Side-chain replacements in a minibinder against an archaeal glucosyltransferase

A phenylalanine lies amid a largely hydrophobic, helical patch on our target, an archaeal dolichyl-phosphate beta-glucosyltransferase. A 69-residue minibinder is modelled against this patch. All structures and binding effects here are predictions, and experiments might show otherwise.

Target sequence: MTKNKFNEISVIIPVYKEEKRLKQSLPKIVKYLNDNFSRFEIIIALDPPKGNTEQIAKDIYKDIILIESNKNMGKGYSVKQGIVAAKYEIILFVDVDLSTPIEEIGRFMPYLNTHQVIIGSRNLKDSKITKRQPLLRSTLGNIFPLFVRFLIIKDIKDTQCGFKMFKKETIRPIFSKQKIDGFAFDAELLLIAKKKGYKIKEIPIEWTNSDESRLNVFKDSIRMGIEITKIFINNKRGYYNGN

Starting binder: QSFLPIMKRILKLLRALLESGKGSKRAYRYLRREFKKYAGSDNPAVRSFFFFVFAVLKAVQSESDDDDE

Predicted starting complex, target first:
Amino acid sequence: MTKNKFNEISVIIPVYKEEKRLKQSLPKIVKYLNDNFSRFEIIIALDPPKGNTEQIAKDIYKDIILIESNKNMGKGYSVKQGIVAAKYEIILFVDVDLSTPIEEIGRFMPYLNTHQVIIGSRNLKDSKITKRQPLLRSTLGNIFPLFVRFLIIKDIKDTQCGFKMFKKETIRPIFSKQKIDGFAFDAELLLIAKKKGYKIKEIPIEWTNSDESRLNVFKDSIRMGIEITKIFINNKRGYYNGN
Amino acid sequence: QSFLPIMKRILKLLRALLESGKGSKRAYRYLRREFKKYAGSDNPAVRSFFFFVFAVLKAVQSESDDDDE
């Protein structure tokens, strides 16, 4: 048998009002995991309101695990609730719309022996963007990384890609220190990982913009800016140090 | 006009403001003036940059109030 010794994976999918996208993406995820892993689990990290999400997910994959947040706190909160429940040694969180195809897992696997955190990136030379975002959203996508790189973590070109793999040993050290509930949580996680001495690998990936947007550009830009400021201040105060 | 030198200067001032915790009133006034000047720009990248500047300034004000308790 020539199978990879990393044969077992937990996949966390944060979901908020995404029944249609989940119905489209979950069959692809299940098929890929069945074809490539000896054991896997899929955890839906559900932000309320749950709508019909549980039924849709169970109709596609009967063994689905749902972890429902008590309140709508944000994507960072939901990812944390799901990822700390993960049981296998390889843990991936992935956006429900599969803007990064699930097959990109294959590009990550070679780095599991040398790196503890492997992340997808839209901002590397070999990254492939198949469909552009609307103009205002794409300019935010270009500007936000500048703030993150200047204020938070210089070495990562794209902190915000929703395709990140962790070795299980990193989950408690990283996520026990997470304080950001919203979209800037990605930058926080990577800062914590770096402070813990974990090696982070940034992989160029294929990325396709979703036509359906859940992002309120003005409100979310303000919230993300406030969150980046909180990360900076927490870091200055030593909140991420130790342990 | 070149926006890049202005952007670099503003990022440096933001970092200095964040590192001080309370910030210089001079730096804060300068950043507010630049925000007002460029917030109406026809260039979406310039507008987005200054939306983030504004968000950071508001957060600094909030953290300063908490520290002064």
């Amino acid at each position: 048998m020539t199978k990879n010794k990393f044969n077992e994976i937990s996949v966390i999918i944060p979901v908020y009002k995404e029944e249609k996208r989940l119905k489209q993406s979950l069959p692809k995820i299940v098929k890929y995991l069945n074809d490539n892993f000896s054991r896997f689990e899929i955890i839906i990290a559900l932000d309320p309101p749950k709508g019909n999400t549980e039924q849709i997910a169970k109709d596609i994959y009967k063994d689905i695990i749902l972890i429902e947040s008590n309140k709508n706190m944000g994507k960072g909160y939901s990812v944390k609730q799901g990822i700390v429940a993960a049981k296998y040694e390889i843990i991936l969180f992935v956006d429900v719309d599969l803007s990064t195809p699930i097959e990109e897992i294959g590009r990550f696997m070679p780095y599991l022996n040398t790196h503890q955190v492997i992340i997808g990136s839209r901002n590397l030379k070999d990254s492939k963007i198949t469909k552009r975002q609307p103009l205002l959203r794409s300019t935010l996508g270009n500007i936000f990384p500048l703030f993150v790189r200047f204020l938070i973590i210089k070495d990562i070109k794209d902190t915000q890609c929703g395709f990140k793999m962790f070795k299980k040993e990193t989950i408690r050290p990283i996520f026990s220190k997470q304080k950001i509930d919203g979209f800037a949580f990605d930058a926080e996680l990577l800062l914590i990982a770096k402070k813990k001495g974990y090696k982070i690998k940034e992989i160029p990936i294929e990325w396709t913009n979703s036509d359906e947007s859940r992002l309120n550009v003005f409100k979310d830009s303000i919230r993300m800016g406030i969150e980046i400021t909180k990360i900076f201040i927490n870091n200055k105060r030593g909140y991420y140090n130790g342990n | 006009q070149s926006f890049l030198p202005i952007m670099k200067r503003i990022l440096k001032l933001l970092r200095a403001l964040l590192e001080s915790g309370k910030g210089s009133k001079r730096a804060y006034r300068y950043l507010r003036r630049e925000f007002k000047k460029y917030a109406g720009s026809d260039n979406p990248a310039v507008r987005s940059f200054f939306f983030f500047v504004f968000a950071v300034l508001k957060a600094v004000q909030s953290e300063s109030d908490d520290d002064d308790e």

That phenylalanine is the target's Phe147, approached by binder helices 1 and 3. Every residue numbered above 69 belongs to the target, and the rest to the binder. Each mutant is built on and compared with the reference, the best design so far.

What do p.Ser20Val and p.Phe51Val do together? Ser20, in helix 1, grazes Lys236, while Phe51, in helix 3, rests against Phe218.

Result: The mutant ranks far worse, with no reliable binding pose. Valine is a poor helix former, which might matter at either position.

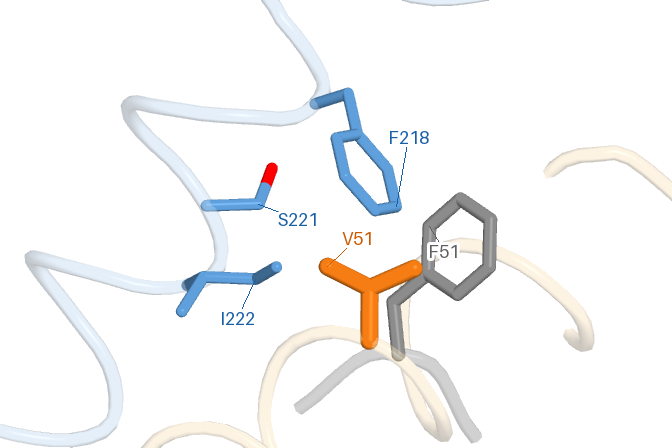
The p.Phe51Val mutant is laid onto the earlier pose near Phe218 and Ile222, with the old side chain gray, the new orange and target residues blue. Each close-up shows one of several predicted models, with close polar atoms joined by dashes; the description keeps to bonds found in a majority of the models.

How about p.Phe52Tyr with p.Glu63Asp, both in helix 3? Phe52 nestles among Leu140, Ile143, Phe144, Phe147, Ser221 and Gly225. Glu63 touches Ile233 and forms a salt bridge with Arg237.

Result: The pair is expected to hurt, and the pose becomes uncertain. A hydroxyl may be unwelcome in this greasy pocket, or aspartate too short for the bridge.

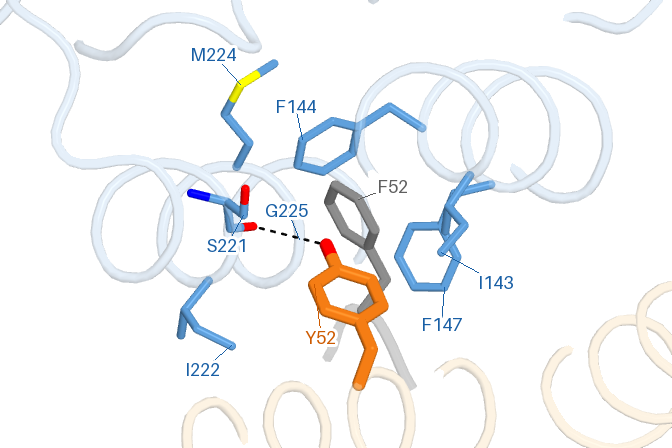
Here p.Phe52Tyr appears with Phe144, Phe147 and Ser221.

What follows from p.Arg15Leu? Arg15, in helix 1, hydrogen-bonds to the backbone of Phe150 and lies against Phe150, Leu151 and Phe232.

Result: By the model, binding is far less likely, and no dependable pose emerges. A long side chain with a positive tip may suit this spot better than a branched hydrocarbon.

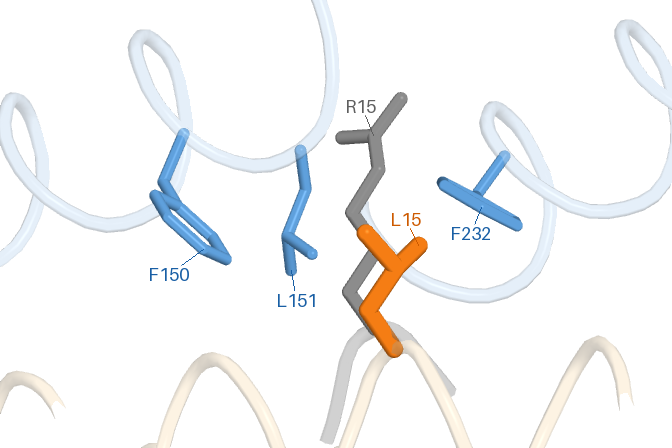
The p.Arg15Leu mutant is overlaid on the earlier pose beside Phe150, Leu151 and Phe232.

And p.Phe52Met, replacing the ring that sits between Phe144, Phe147 and Gly225?

Result: It is predicted to be beneficial and becomes the reference. Met52 keeps Phe144, Phe147 and Ser221 and reaches Met224, giving up Leu140, Ile143 and Gly225, while Arg15 stops packing against Phe150. A less bulky nonpolar side chain probably fits more comfortably.

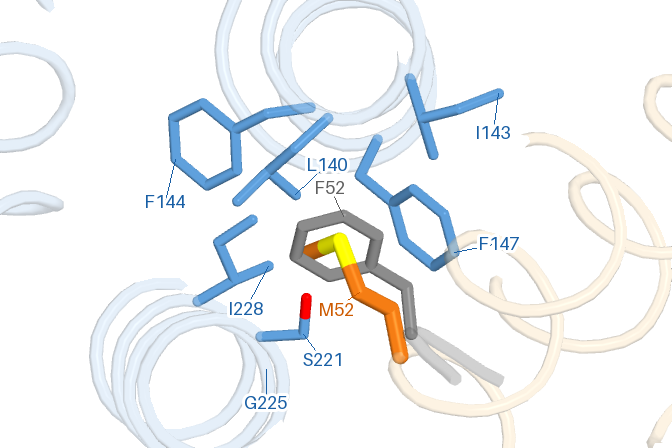
This view shows p.Phe52Met among Phe144, Phe147 and Ser221.

What if p.Pro5Glu accompanies p.Phe51Pro? Pro5, in helix 1, has no lasting target contact, and Phe51 meets Phe218.

Result: The pair is predicted to be neutral. Glu5 makes no steady contact either, Pro51 still meets Phe218, and Met7 and Pro44 gain some packing. The ring at 51 appears dispensable.

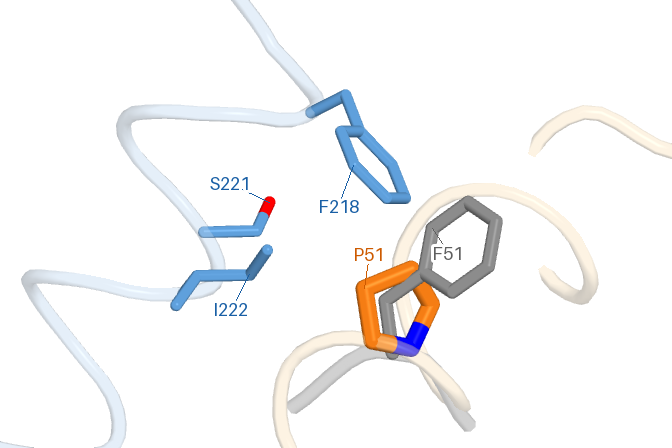
Phe218 and Ile222 are drawn with p.Phe51Pro.

How do p.Ser48Ile and p.Ala59Val fare in helix 3? Ser48 only brushes Thr139, Val217 and Ser221, and Ala59 contacts Thr229.

Result: Predicted affinity is higher, and both replacements join the reference. Ile48 packs against Thr139, Leu140, Ile143 and Val217. Val59 adds Ile226, as does Ala55. Filling spare hydrophobic space is the likely benefit, though neither replacement is tested alone.

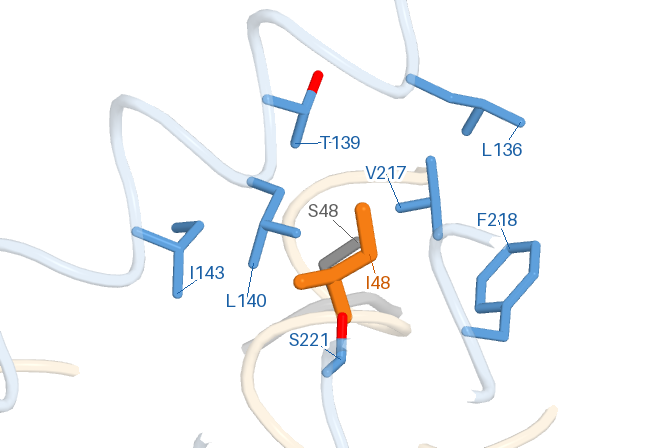
The p.Ser48Ile site is shown with Thr139, Leu140, Ile143 and Val217.

What does p.Leu11Asp do? Leu11, in helix 1, leans on Leu146, Phe147 and Phe150.

Result: It is predicted to be strongly deleterious, leaving no trustworthy pose. Burying a carboxylate among these nonpolar groups would be costly.

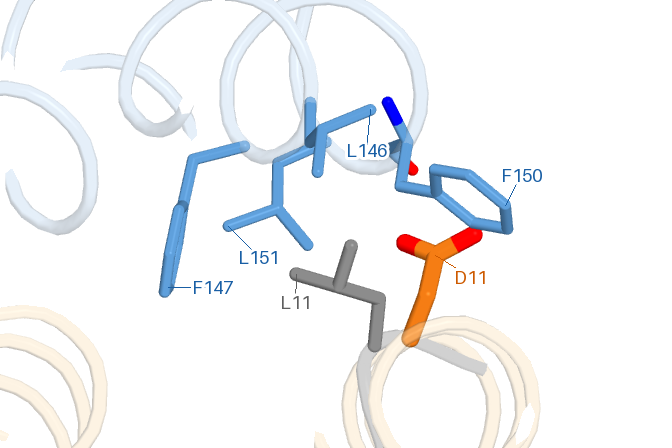
The p.Leu11Asp mutant is placed on the earlier pose by Leu146, Phe147 and Phe150.

What about p.Leu4Trp with p.Glu19Lys, both in helix 1? Leu4 skims Leu146. Glu19 lies on Phe232 and has a backbone hydrogen bond with Lys236.

Result: The ranking hardly moves. Trp4 gains packing against Leu146 and Phe150 without evident reward. Lys19 preserves both interactions, plausibly because neither depends on charge.

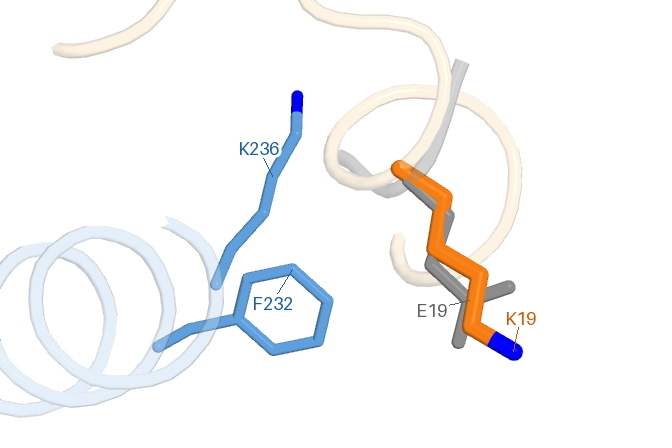
Here p.Glu19Lys is seen beside Phe232 and Lys236.

Where do p.Leu11Tyr and p.Arg47Lys lead? Leu11 contacts Leu146, Phe147 and Phe150, while Arg47, in helix 3, lies along Phe218.

Result: Predicted affinity is much lower. Tyr11 keeps leucine's partners, but Lys47 scarcely reaches Phe218. Lys12 also loses Phe150, Arg15 loses Leu151, and Ala55 loses Ile226. The larger ring may wedge the surfaces apart, though Lys47 could share the blame.

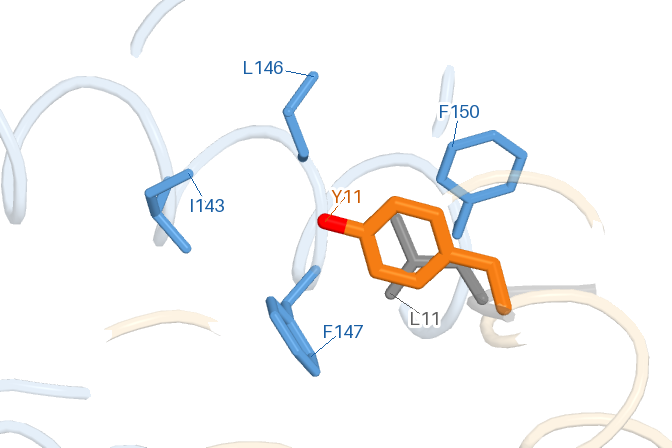
Leu146, Phe147 and Phe150 are shown around p.Leu11Tyr.

What happens with p.Arg15Glu and p.Phe49Met? Arg15 bonds to Phe150's backbone and touches Leu151 and Phe232. Phe49, in helix 3, covers Ile143 and Phe147.

Result: This mutant ranks far worse and adopts a different pose, with Glu15 against Ile226 and Met49 against Leu151, Thr229 and Phe232. Either charge reversal or loss of the ring could have upset the original arrangement.

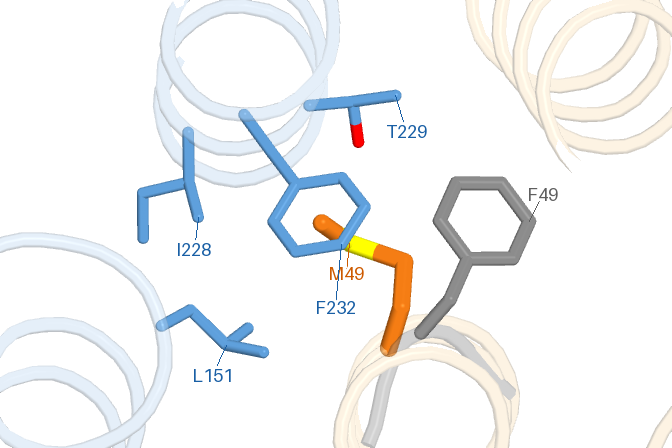
For p.Phe49Met, the old binder is laid onto the new pose near Leu151, Thr229 and Phe232.

How are p.Glu19Tyr and p.Glu63Tyr received? Glu19 meets Phe232 and Lys236, and Glu63 touches Ile233 while pairing with Arg237.

Result: They are expected to hurt. Tyr19 retains the old interactions. Tyr63 packs against Ile233 and Arg237 but cannot form the salt bridge, a plausible source of the loss.

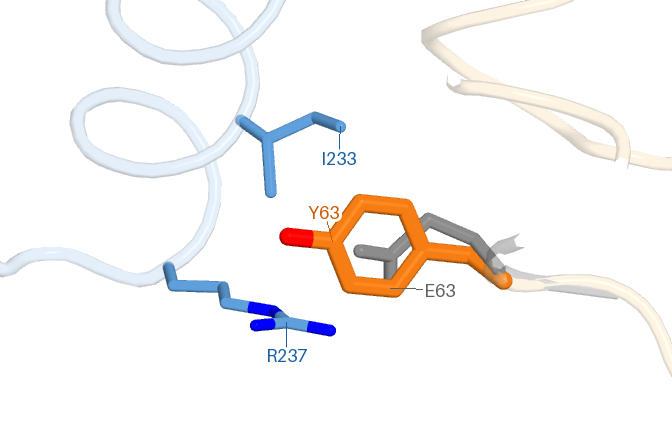
This close-up shows p.Glu63Tyr with Ile233 and Arg237.

What comes of p.Pro44Gln with p.Phe51Leu, both in helix 3? Pro44 lightly touches Leu135, Leu136 and Thr139, and Phe51 rests on Phe218.

Result: Predicted affinity is about the same. Gln44 settles against Leu136, and Leu51 against Phe218 and Ile222, suggesting that both positions allow some variety.

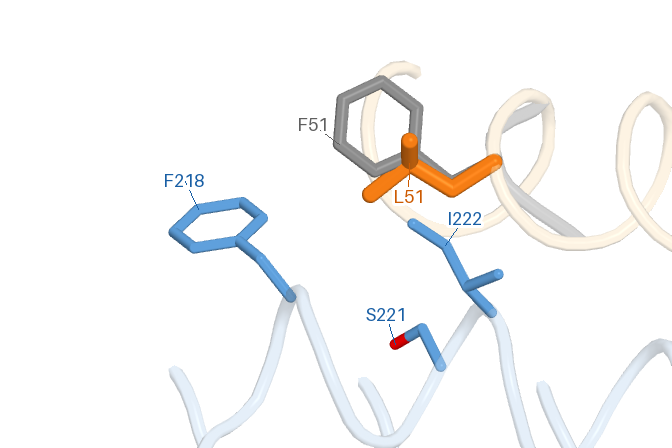
Phe218 and Ile222 appear alongside p.Phe51Leu.

And p.Met52Ile? In the reference, Met52 contacts Phe144, Phe147 and Ser221.

Result: This is predicted to be neutral, so methionine stays. Ile52 loses Phe144 but holds the others. Moderate size and nonpolar character seem to matter more than exact shape.

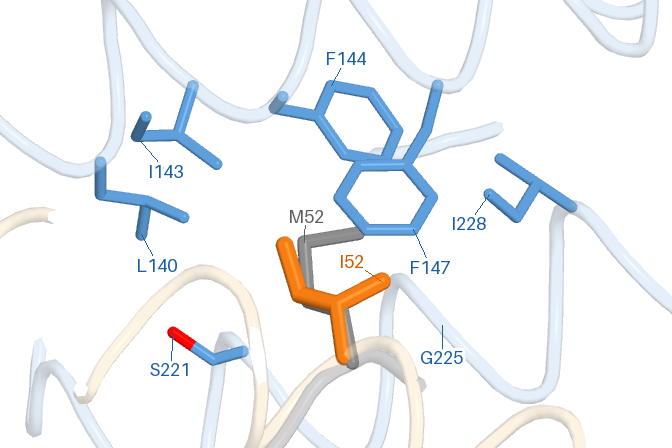
Here p.Met52Ile is drawn with Phe144, Phe147 and Ser221.

What does p.Val59Leu bring, where valine lies against Ile226 and Thr229?

Result: The mutant is less likely to bind, by the model. Leu59 keeps Thr229 but loses Ile226, so valine's compact branching apparently fits better.

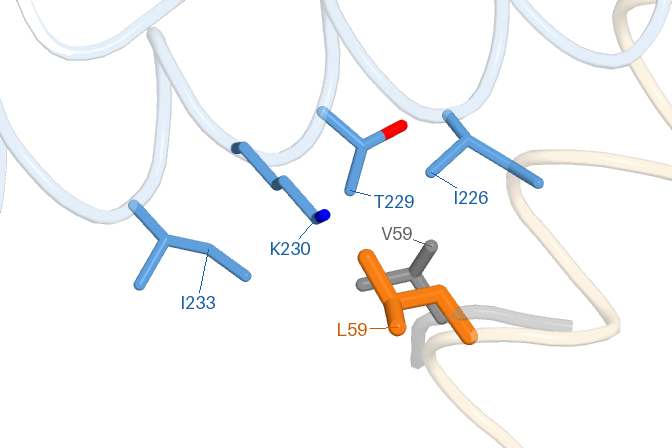
Ile226 and Thr229 are shown with p.Val59Leu.

How do p.Phe51Ser and p.Ala55Gly play out in helix 3? Phe51 contacts Phe218, and Ala55 faces Ile222, Gly225 and Ile226.

Result: The mutant ranks better and becomes the reference. Both new residues only graze the target, but Met52 now reaches Met224 and the binder's Phe54 meets Ile222. Removing bulk may let the helix settle closer, though the two effects cannot be separated.

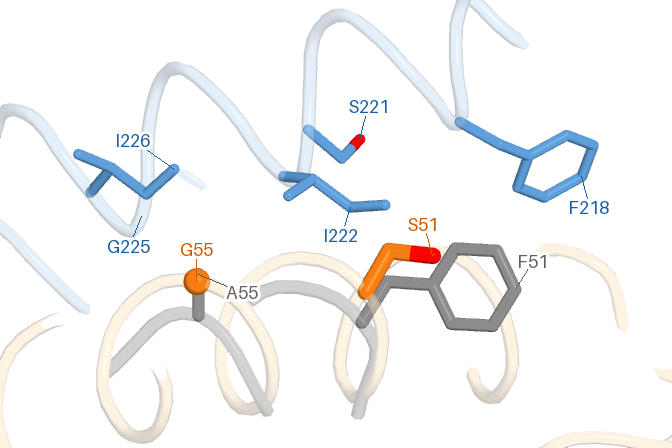
Both p.Phe51Ser and p.Ala55Gly appear with Phe218, Ile222, Gly225 and Ile226.

What about p.Glu19Ser with p.Lys58Met? Glu19 engages Phe232 and Lys236, while Lys58, in helix 3, brushes Ile222 and Ile226.

Result: The pair is expected to make little difference. Ser19 loses the hydrogen bond and most contact with Phe232, while Met58 packs against Ile226. These changes may be minor, or may cancel.

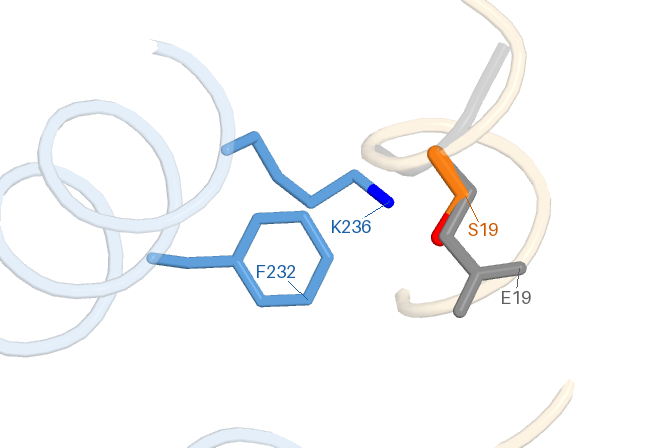
This view shows p.Glu19Ser near Phe232 and Lys236.

What is the effect of p.Arg15Lys, given arginine's bond to Phe150's backbone and its packing against Leu151 and Phe232?

Result: It ranks about level, and arginine stays. Lys15 keeps Leu151 but loses Phe232 and the hydrogen bond, and sits near the like-charged Lys154. Met7 gains Ile143. These contacts do not explain the tolerance, but length and positive charge may matter more than that bond.

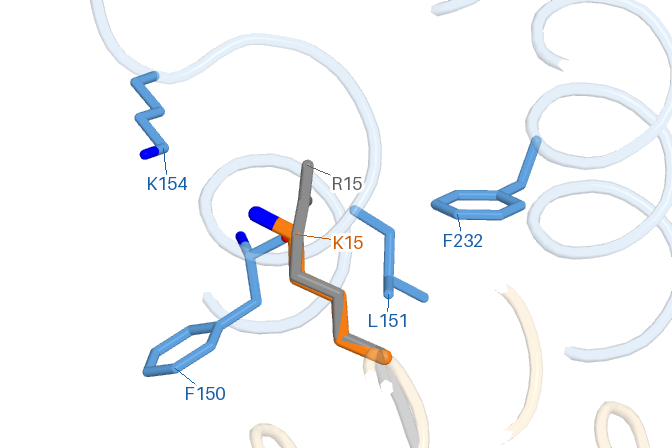
Phe150, Leu151, Lys154 and Phe232 are drawn with p.Arg15Lys.

The best design overall carries p.Ser48Ile, p.Phe51Ser, p.Phe52Met, p.Ala55Gly and p.Ala59Val. It ranks far better than the start, and its interface is predicted with confidence.

Final binder: QSFLPIMKRILKLLRALLESGKGSKRAYRYLRREFKKYAGSDNPAVRIFFSMVFGVLKVVQSESDDDDE

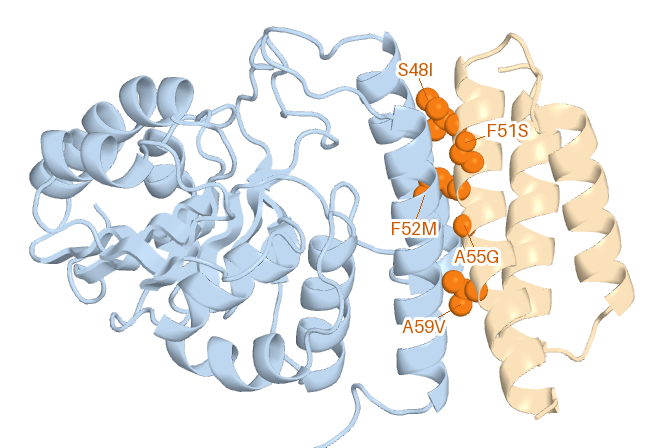
The whole final complex has the target pale blue, the binder pale orange and the side chains changed from the start as orange spheres.

What, then, does this target want? The predictions favor well-fitted nonpolar side chains at the center: leucine at 11 and phenylalanine at 49 against Phe147, methionine or isoleucine at 52, isoleucine at 48 near Leu140 and Ile143, and valine at 59 against Ile226 and Thr229. Small residues at 51 and 55 are favored as a pair. The predictions also prefer arginine or lysine at 15, and glutamate at 63 opposite Arg237, while positions 4, 5, 19, 44 and 58 appear permissive. Evidence for 48, 49 and 63 comes only from paired replacements.

The predictions argue against aspartate at 11, leucine at 15 or 59 and, less certainly, glutamate at 15 or tyrosine at 11, 52 or 63. On this surface, they favor a good fit over sheer bulk.